# Reading a Binder Interface, Substitution by Substitution

## The surface under the binder

The target is an AraC-type arabinose-binding/dimerisation domain-containing protein from unclassified Bacteroides; the sequence here may be only one of its domains. The binder is a 79-residue miniprotein. It covers an exposed strand running from the target's Gly10 to Val15, which offers backbone for pairing and two acids, Asp6 and Glu11, nearby. To one side lie the basic pair Arg49 and Arg51, with Tyr41 and Trp107. To the other lie greasier patches around Pro17, Leu19, Cys151 and Phe154.

Target sequence: MIRLKDGFDGERALVLPQLITQFMEKDPLLAALHITDIGYYPKASHHFRERTTPINQFVFIYCIDGAGWYRVNGYTYEVHENQYFILPAGMPHAYGADEGNPWTIYWIHFKGTLASCYAKNAAQPMEILPEKHSRINNRINLFEEIFLRNCFEFIVR

Starting binder: RKVSARVEGDKVIVRVDDEVVEIPLVSERMRDHLEEEYLSVRASRTPEGTWIILAVKKNRVDVYVKYPNGEVGYLYIYR

Structure prediction before any mutation:
């Protein structure tokens, strides 16, 4: 069985510098919630990642096309288009793409003293505004704007 | 000028003429990407002293940004 952590055609990600993250943790407002990483995995065929040794970041995944799954606390959940889920920091987990219909996702790693409020009940995937597919394009544009702005801050400095 | 790069332990060592820029592999993502050969490497330095290193590999382009205080950012794109 083929299992890929990453390496998908068109994949991209941004890992924010340690200085920015360290500064955010010392600022009371940013220490409450901040992004450390953002990425985009298009048609992530054979996508699979397992963390038996937990990480200290929360994981946000938003599925914009196709399907996938995640496993946490012994339960496995299916993820479909226009659904997201959040995996708590410090918990073992796994996730991956559906074999026949692999997902396209945006993902965010984040930290903060209030971050757990967003993952308190990570029991089921959530649909963002259960409305028509046209709003997915608007949310895609938002993720791309976040990506672009962070790249500008990252390089121009 | 002469720019080369290689992986050495938990770092990427970039040589720019007579200078050496060490890029620590500080994230899970950076460490996952150790094994590919560099096809070309370019480096430039901003007036503020920030290094921008573009490393081209077979299927991925890596961009490392190293600030004067030593902190490192990482951006990558698969083709």
């Amino acid at each position: 069985m083929i299992r890929l952590k990453d390496g998908f055609d068109g994949e991209r990600a941004l890992v924010l510098p340690q200085l920015i993250t360290q500064f955010m943790e010392k600022d009371p407002l940013l220490a409450a919630l901040h992004i450390t990483d953002i990425g985009y995995y298009p048609k992530a065929s054979h996508h699979f990642r397992e963390r038996t040794t937990p990480i200290n970041q929360f994981v946000f995944i938003y599925c914009i096309d196709g399907a996938g799954w995640y496993r946490v606390n012994g339960y496995t959940y299916e993820v479909h288009e226009n659904q997201y889920f959040i995996l708590p920091a410090g918990m073992p987990h796994a996730y991956g793409a559906d074999e026949g219909n692999p997902w396209t996702i945006y993902w965010i790693h984040f930290k903060g003293t209030l971050a757990s409020c967003y993952a308190k009940n990570a029991a089921q995937p959530m649909e963002i505004l259960p409305e028509k597919h046209s709003r997915i394009n608007n949310r895609i544009n938002l993720f791309e704007e976040i990506f672009l702005r962070n790249c500008f801050e990252f390089i121009v400095r | 000028r002469k720019v080369s790069a290689r992986v050495e332990g938990d770092k990427v060592i970039v040589r720019v003429d007579d200078e050496v820029v060490e890029i620590p592999l500080v994230s899970e993502r950076m460490r996952d990407h150790l094994e590919e050969e560099y096809l070309s490497v370019r480096a430039s330095r901003t007036p503020e002293g920030t290094w921008i290193i573009l490393a081209v590999k077979k299927n991925r382009v890596d961009v490392y940004v190293k600030y004067p205080n030593g902190e490192v950012g990482y951006l990558y794109i698969y083709r």

Both the structures and the verdicts below are computed from predicted models; nothing here has been measured. Each step is compared with the baseline, the best design up to that point.

## Strand 7 and the loop at residue 29

How does the starting design respond to Tyr67 to Phe together with Tyr74 to Thr? Binder Tyr67, in strand 6, rests against the target's Pro17 and Arg157 and hydrogen-bonds to the backbone of Phe154. Binder Tyr74, in strand 7, lies on the target's Val15 and pairs with it backbone to backbone.

Prediction: the pair is computed to be strongly unfavorable, and the baseline stays. The model gives no trustworthy placement, so new contacts cannot be read. One likely cost is the broad aromatic side chain over Val15, which threonine cannot replace.

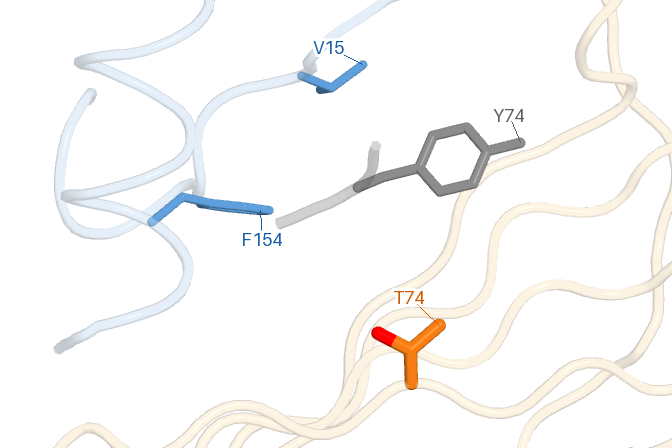
Tyr74 to Thr near the target's Val15 and Phe154, the variant laid onto the earlier pose, with the old side chain gray, the new one orange and target residues blue. Here and below, any dashes link polar atoms that lie close in one sampled model; some don't hold up in repeat predictions, and the text doesn't count them.

What do Arg29 to Pro and Tyr78 to Arg do? Binder Arg29, in a loop, covers the target's Val15 and Trp107 and hydrogen-bonds to Tyr41, but sits near the like-charged Arg49 and Arg51. Binder Tyr78 lies against the target's Gly7 and Glu11, with backbone pairing to Gly10 and Glu11.

Prediction: this step is predicted to weaken binding greatly, and the baseline is unchanged. Again the complex has no reliable placement, so the contacts do not explain the loss or divide it between the two substitutions.

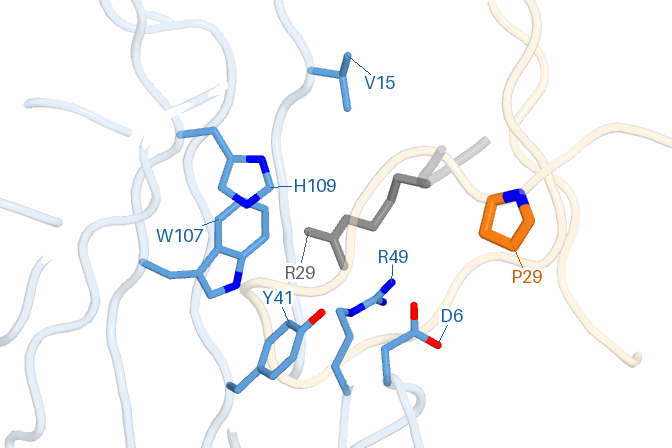
Arg29 to Pro, laid onto the earlier pose, near the target's Asp6, Val15, Tyr41, Arg49, Trp107 and His109.

What if Arg29 becomes Ile instead, alongside Lys66 to Leu? Arg29 has the contacts just described; binder Lys66 has no steady contact with the target.

Prediction: the two substitutions are computed to be favorable, and they become the baseline. Ile29 only grazes the target's Val15 and Trp107, and Leu66 still touches nothing. The gain probably reflects removing a positive charge beside Arg49 and Arg51. Proline removes it too, but that came with Tyr78 to Arg.

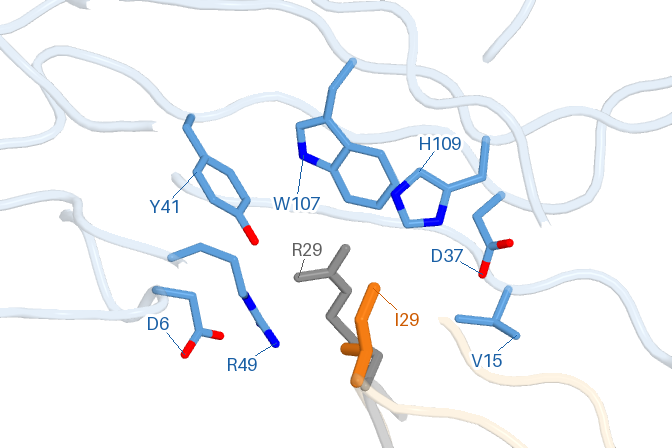
Arg29 to Ile near the target's Asp6, Val15, Asp37, Tyr41, Arg49, Trp107 and His109.

## The acidic loop and the outer strands

Can the baseline take Asp32 to Glu and Tyr78 to Phe? Binder Asp32 now forms salt bridges with the target's Lys5 and Arg49. Tyr78 keeps its place by Gly7 and Glu11.

Prediction: together they are predicted to weaken binding by a plain margin, so the baseline stands. Glu32 retains both salt bridges but comes close to the target's Asp6, and that repulsion may be the cost. Phe78 keeps the backbone pairing and also meets the target's Phe8.

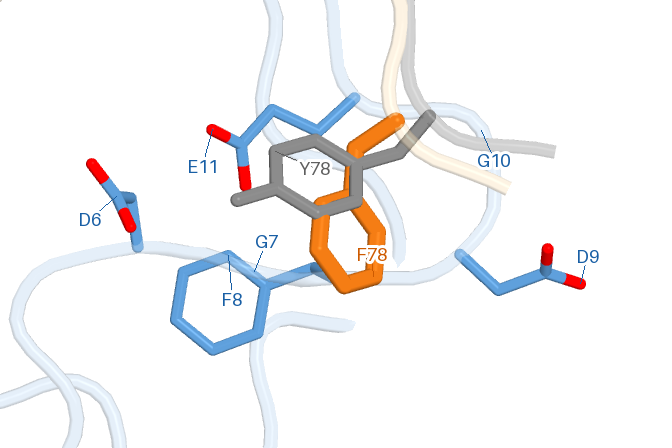
Tyr78 to Phe near the target's Asp6, Gly7, Phe8, Asp9, Gly10 and Glu11.

What follows from Ser27 to Gln, Asp32 to Asn, Val65 to Ser and Leu75 to Ile? In the binder, Ser27 brushes the target's Val15, Asp32 holds Lys5 and Arg49, Val65 covers Phe154, and Leu75 fills in against Leu14 and Cys151.

Prediction: a large loss is computed for this set, and the baseline remains. No dependable pose emerges. Neutral asparagine cannot form Asp32's salt bridges, a plausible part of the loss, though four substitutions arrive together.

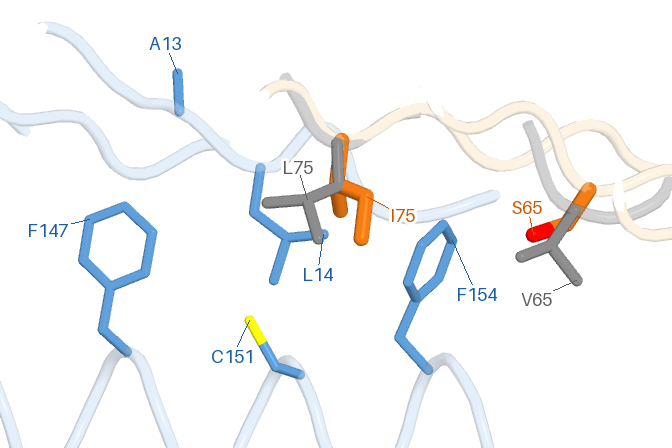
Leu75 to Ile and Val65 to Ser, laid onto the earlier pose, near the target's Ala13, Leu14, Phe147, Cys151 and Phe154.

What about Arg1 to Met, Val26 to Asp, Glu71 to Ser and Ile77 to Trp? Binder Arg1 and Val26 have no steady contact. Glu71 lies by the target's Gln18 and Leu19 and hydrogen-bonds to the Leu19 backbone; Ile77 rests on Arg12.

Prediction: the set is predicted to strengthen binding and becomes the baseline. Ser71 and Trp77 keep their predecessors' contacts. Elsewhere, binder Met30 reaches the target's Val15 and binder Arg60 forms a salt bridge with Asp6, while Asp32 loses Lys5. Tryptophan's larger surface over Arg12 may help, but no substitution is isolated.

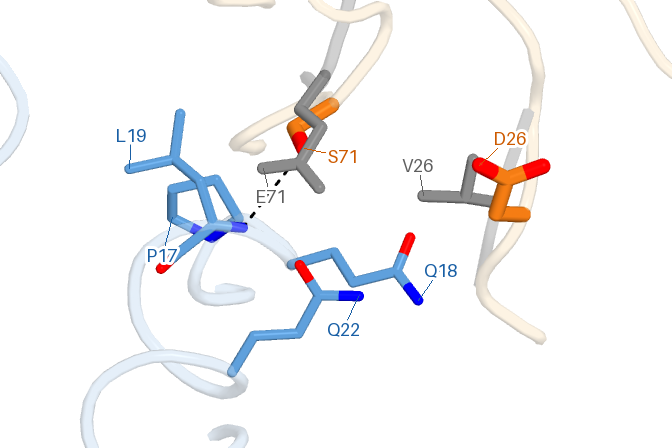
Glu71 to Ser and Val26 to Asp near the target's Pro17, Gln18, Leu19 and Gln22.

## Around Asp6, Glu11 and Cys151

How do His33 to Tyr, Val63 to Lys and Tyr76 to Arg fare? Binder His33 touches and hydrogen-bonds to the target's Asp6. Val63 has no steady contact. Tyr76 hydrogen-bonds to Glu11, lies along Glu11, Arg12 and Ala13, and pairs with Ala13 through the backbone.

Prediction: the trio is computed to be favorable and is carried forward as the baseline. Arg76 forms salt bridges with the target's Asp6 and Glu11 and hydrogen-bonds to Tyr41, keeping the Ala13 pairing. Tyr33 lightly meets Lys5 and Asp6; Lys63 lightly meets Cys151 and Glu153. A positive charge facing two acids is the likeliest source of the gain.

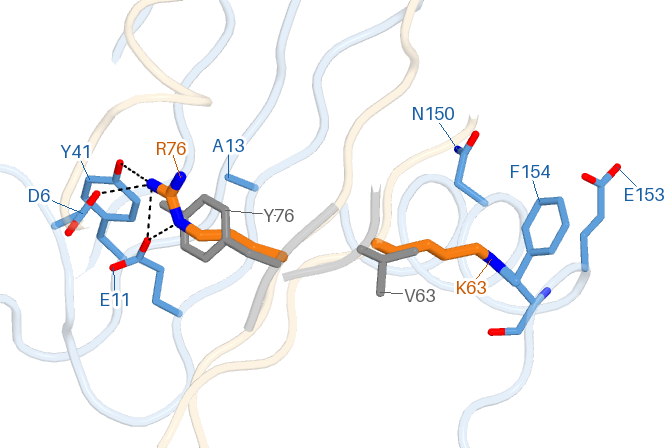
Tyr76 to Arg and Val63 to Lys near the target's Asp6, Glu11, Ala13, Tyr41, Asn150, Glu153 and Phe154.

Does the baseline accept Lys63 to Arg with Arg79 to Phe? Lys63 has its light contacts with the target's Cys151 and Glu153, and binder Arg79 grazes Asp9 and Gly10.

Prediction: the pair is predicted to weaken binding plainly, leaving the baseline in place. Arg63 gains a hydrogen bond to the target's Asn150 backbone, while Phe79 only skims Asp9. Losing a positive charge near that acid may outweigh the new bond.

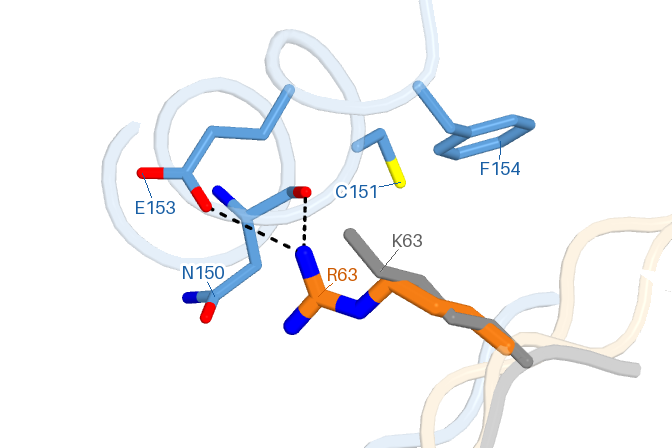
Lys63 to Arg near the target's Asn150, Cys151, Glu153 and Phe154.

What if Lys63 to Arg is paired with Tyr33 to Ile? Tyr33 has only its slight contact with the target's Lys5 and Asp6, and Lys63 is as before.

Prediction: this combination is computed to be strongly unfavorable; the baseline holds. Ile33 touches nothing steadily, and Arg63 merely grazes the target's Ile155. Such faint contacts do not account for so large a drop.

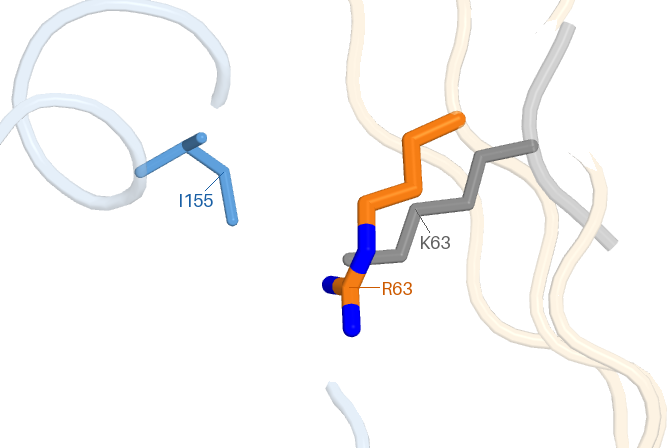
Lys63 to Arg near the target's Ile155, with the old binder laid onto the new pose.

## The strand 6 and strand 7 faces

What do Leu54 to Tyr, Tyr74 to Leu, Leu75 to Pro and Tyr78 to Phe bring? Binder Leu54 has no steady contact. Tyr74 covers and pairs with the target's Val15, Leu75 sits on Leu14 and Cys151, and Tyr78 lines Gly7, Phe8 and Glu11 while pairing with Gly10 and Glu11.

Prediction: the four are predicted to weaken binding severely, and the baseline does not move. The placement is unreliable. Proline fits poorly within a strand, so Pro75 is a reasonable suspect, but not a proven one.

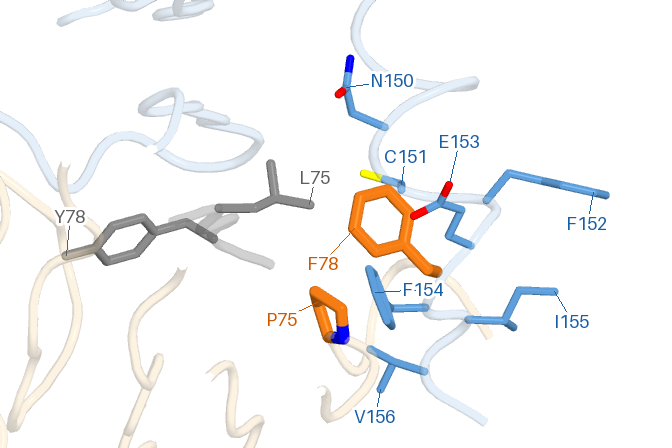
Tyr78 to Phe and Leu75 to Pro, laid onto the earlier pose, near the target's Asn150, Cys151, Phe152, Glu153, Phe154, Ile155 and Val156.

How are Ile52 to Lys and Tyr67 to His received? Binder Ile52 has no steady contact, while Tyr67 now rests on the target's Pro17 and Leu19.

Prediction: the pair is computed to be unfavorable by a plain margin, and the baseline is kept. His67 holds the same neighbors, and Lys52 gains a hydrogen bond to the target's Arg157 backbone. Placing a positive charge near that arginine may cost more than the bond returns.

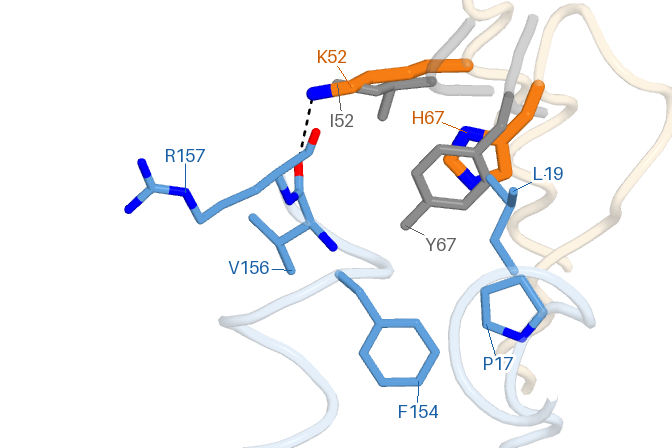
Tyr67 to His and Ile52 to Lys near the target's Pro17, Leu19, Phe154, Val156 and Arg157.

What happens with Ile29 to Val, Tyr33 to Met, Val65 to Lys and Val72 to Ala? Binder Ile29 now covers the target's Val15, Trp107 and His109. Tyr33 grazes Lys5 and Asp6, Val65 covers Phe154, and Val72 lightly meets Val15 through Gln18.

Prediction: a heavy loss is computed, and the baseline survives. The whole pose shifts. Val29 only brushes Val15, Met33 loses its contact, and Ala72 no longer meets Val15. Lys65 stays on Phe154 and adds hydrogen bonds to the backbone of Phe154 and Ile155. Valine's smaller side chain at 29 may contribute, but the shift blurs the cause.

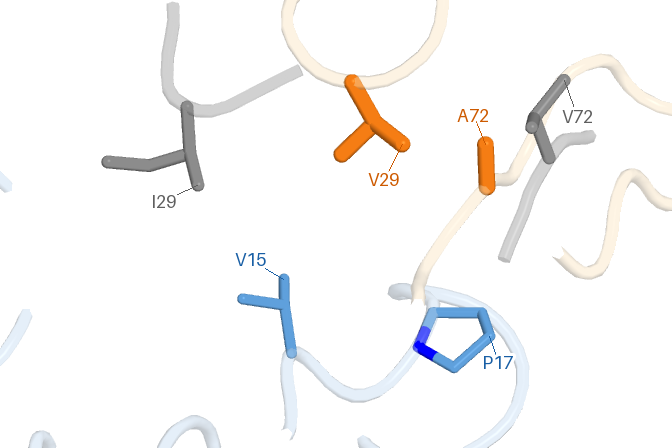
Ile29 to Val and Val72 to Ala near the target's Val15 and Pro17, with the old binder laid onto the new pose.

## The charged center and the loop beside it

What do Arg42 to Trp and Arg76 to Ala change? Binder Arg42 lightly touches the target's Val156 and Arg157. Arg76 bridges to Asp6 and Glu11, hydrogen-bonds to Tyr41 and pairs with Ala13.

Prediction: the two are predicted to weaken binding greatly, so the baseline stays. Trp42 finds no steady contact, and Ala76 keeps only the backbone pairing. Loss of the charge facing the two acids is the likely main cost.

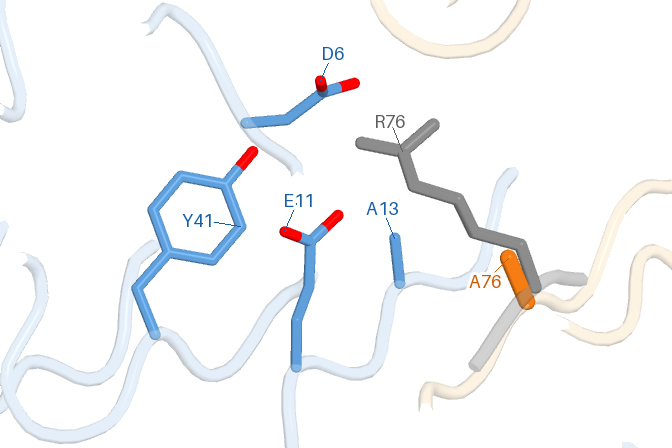
Arg76 to Ala near the target's Asp6, Glu11, Ala13 and Tyr41.

What if Arg76 returns to Tyr, with Lys63 to Val and Tyr67 to Phe? Arg76 has the contacts above, Lys63 grazes the target's Cys151 and Glu153, and Tyr67 lies on Pro17 and Leu19.

Prediction: the trio is computed to be strongly unfavorable, and the baseline persists. Tyr76 recovers its hydrogen bond to Glu11 and its backbone pairing, Phe67 keeps its neighbors, and Val63 touches nothing steadily. Neutral tyrosine cannot form the salt bridges, which probably matters here.

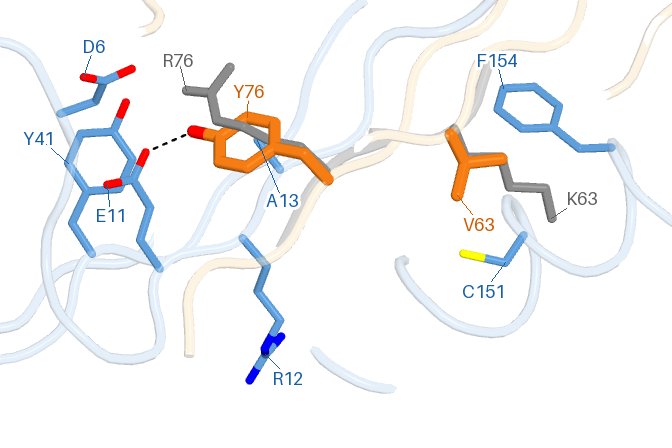
Arg76 to Tyr and Lys63 to Val near the target's Asp6, Glu11, Arg12, Ala13, Tyr41, Cys151 and Phe154.

How does the baseline respond to Tyr74 to Arg and Arg76 to Met? Tyr74 covers and pairs with the target's Val15; Arg76 still holds Asp6 and Glu11.

Prediction: together they are predicted to weaken binding by a wide margin, and the baseline is retained. No trustworthy pose results. Uncharged methionine cannot answer the acids, a likely share of the loss.

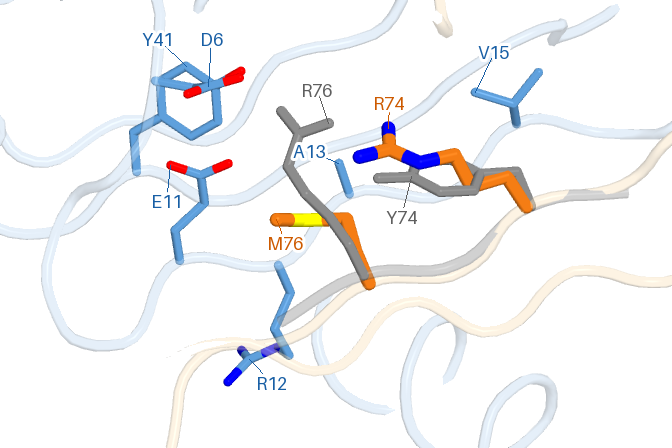
Arg76 to Met and Tyr74 to Arg, laid onto the earlier pose, near the target's Asp6, Glu11, Arg12, Ala13, Val15 and Tyr41.

What do Asp26 to Gly, Glu28 to Ser, Tyr33 to Phe and Ile52 to Leu do? Binder Asp26 grazes the target's Gln18, Glu28 forms salt bridges with Arg49 and Arg51, Tyr33 grazes Lys5 and Asp6, and Ile52 has no steady contact.

Prediction: the set is computed to be highly unfavorable, and the baseline stands. The placement cannot be trusted. Serine lacks the negative charge that Glu28 offers the arginines, the clearest candidate among the four.

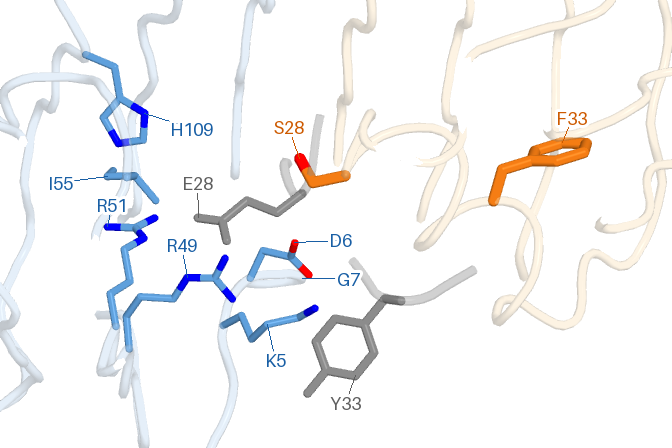
Glu28 to Ser and Tyr33 to Phe near the target's Lys5, Asp6, Gly7, Arg49, Arg51, Ile55 and His109.

## What this target wants from a binder

The best design overall is the one that gained Tyr33, Lys63 and Arg76, on top of Ile29, Leu66, Met1, Asp26, Ser71 and Trp77. It is predicted to bind far better than the starting design.

Best design: MKVSARVEGDKVIVRVDDEVVEIPLDSEIMRDYLEEEYLSVRASRTPEGTWIILAVKKNRVDKYVLYPNGSVGYLRWYR

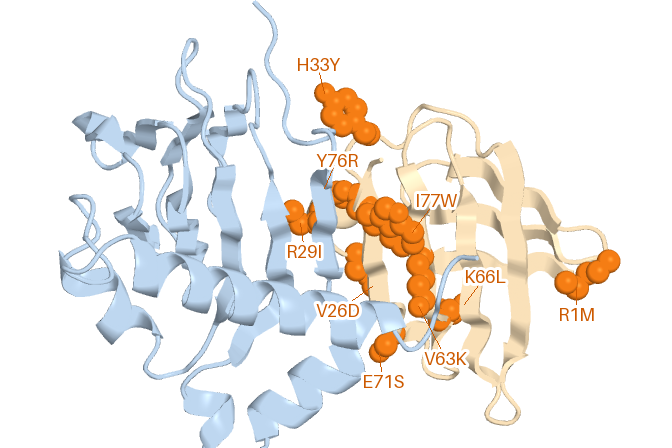
The whole final complex, target pale blue and binder pale orange, with side chains that differ from the start as orange spheres.

The predictions favor a positive side chain at binder position 76, facing the target's Asp6 and Glu11. Arginine arrives there in a favorable step, and alanine, tyrosine and methionine all appear in steps with large losses. They also favor acids facing the target's basic pair: Glu28 toward Arg49 and Arg51, and Asp32 toward Arg49. At 32, neither the longer glutamate nor neutral asparagine appears in a favorable step.

Position 29 seems to suit an uncharged, greasy side chain; isoleucine does better than arginine, while valine and proline appear only in losing company. Tyrosine looks best kept at 74, over Val15, and at 67 and 78. Leu75 and Val65 supply greasy cover for Cys151 and Phe154, and Trp77 lies over Arg12. Ser71 keeps the hydrogen bond to Leu19's backbone without needing a charge.

Best avoided, on these predictions, are positive charges near Arg49 and Arg51, extra acid near Asp6, and proline within strand 7. Most of these lessons come from substitutions made together, so they are leads to test singly, not settled rules.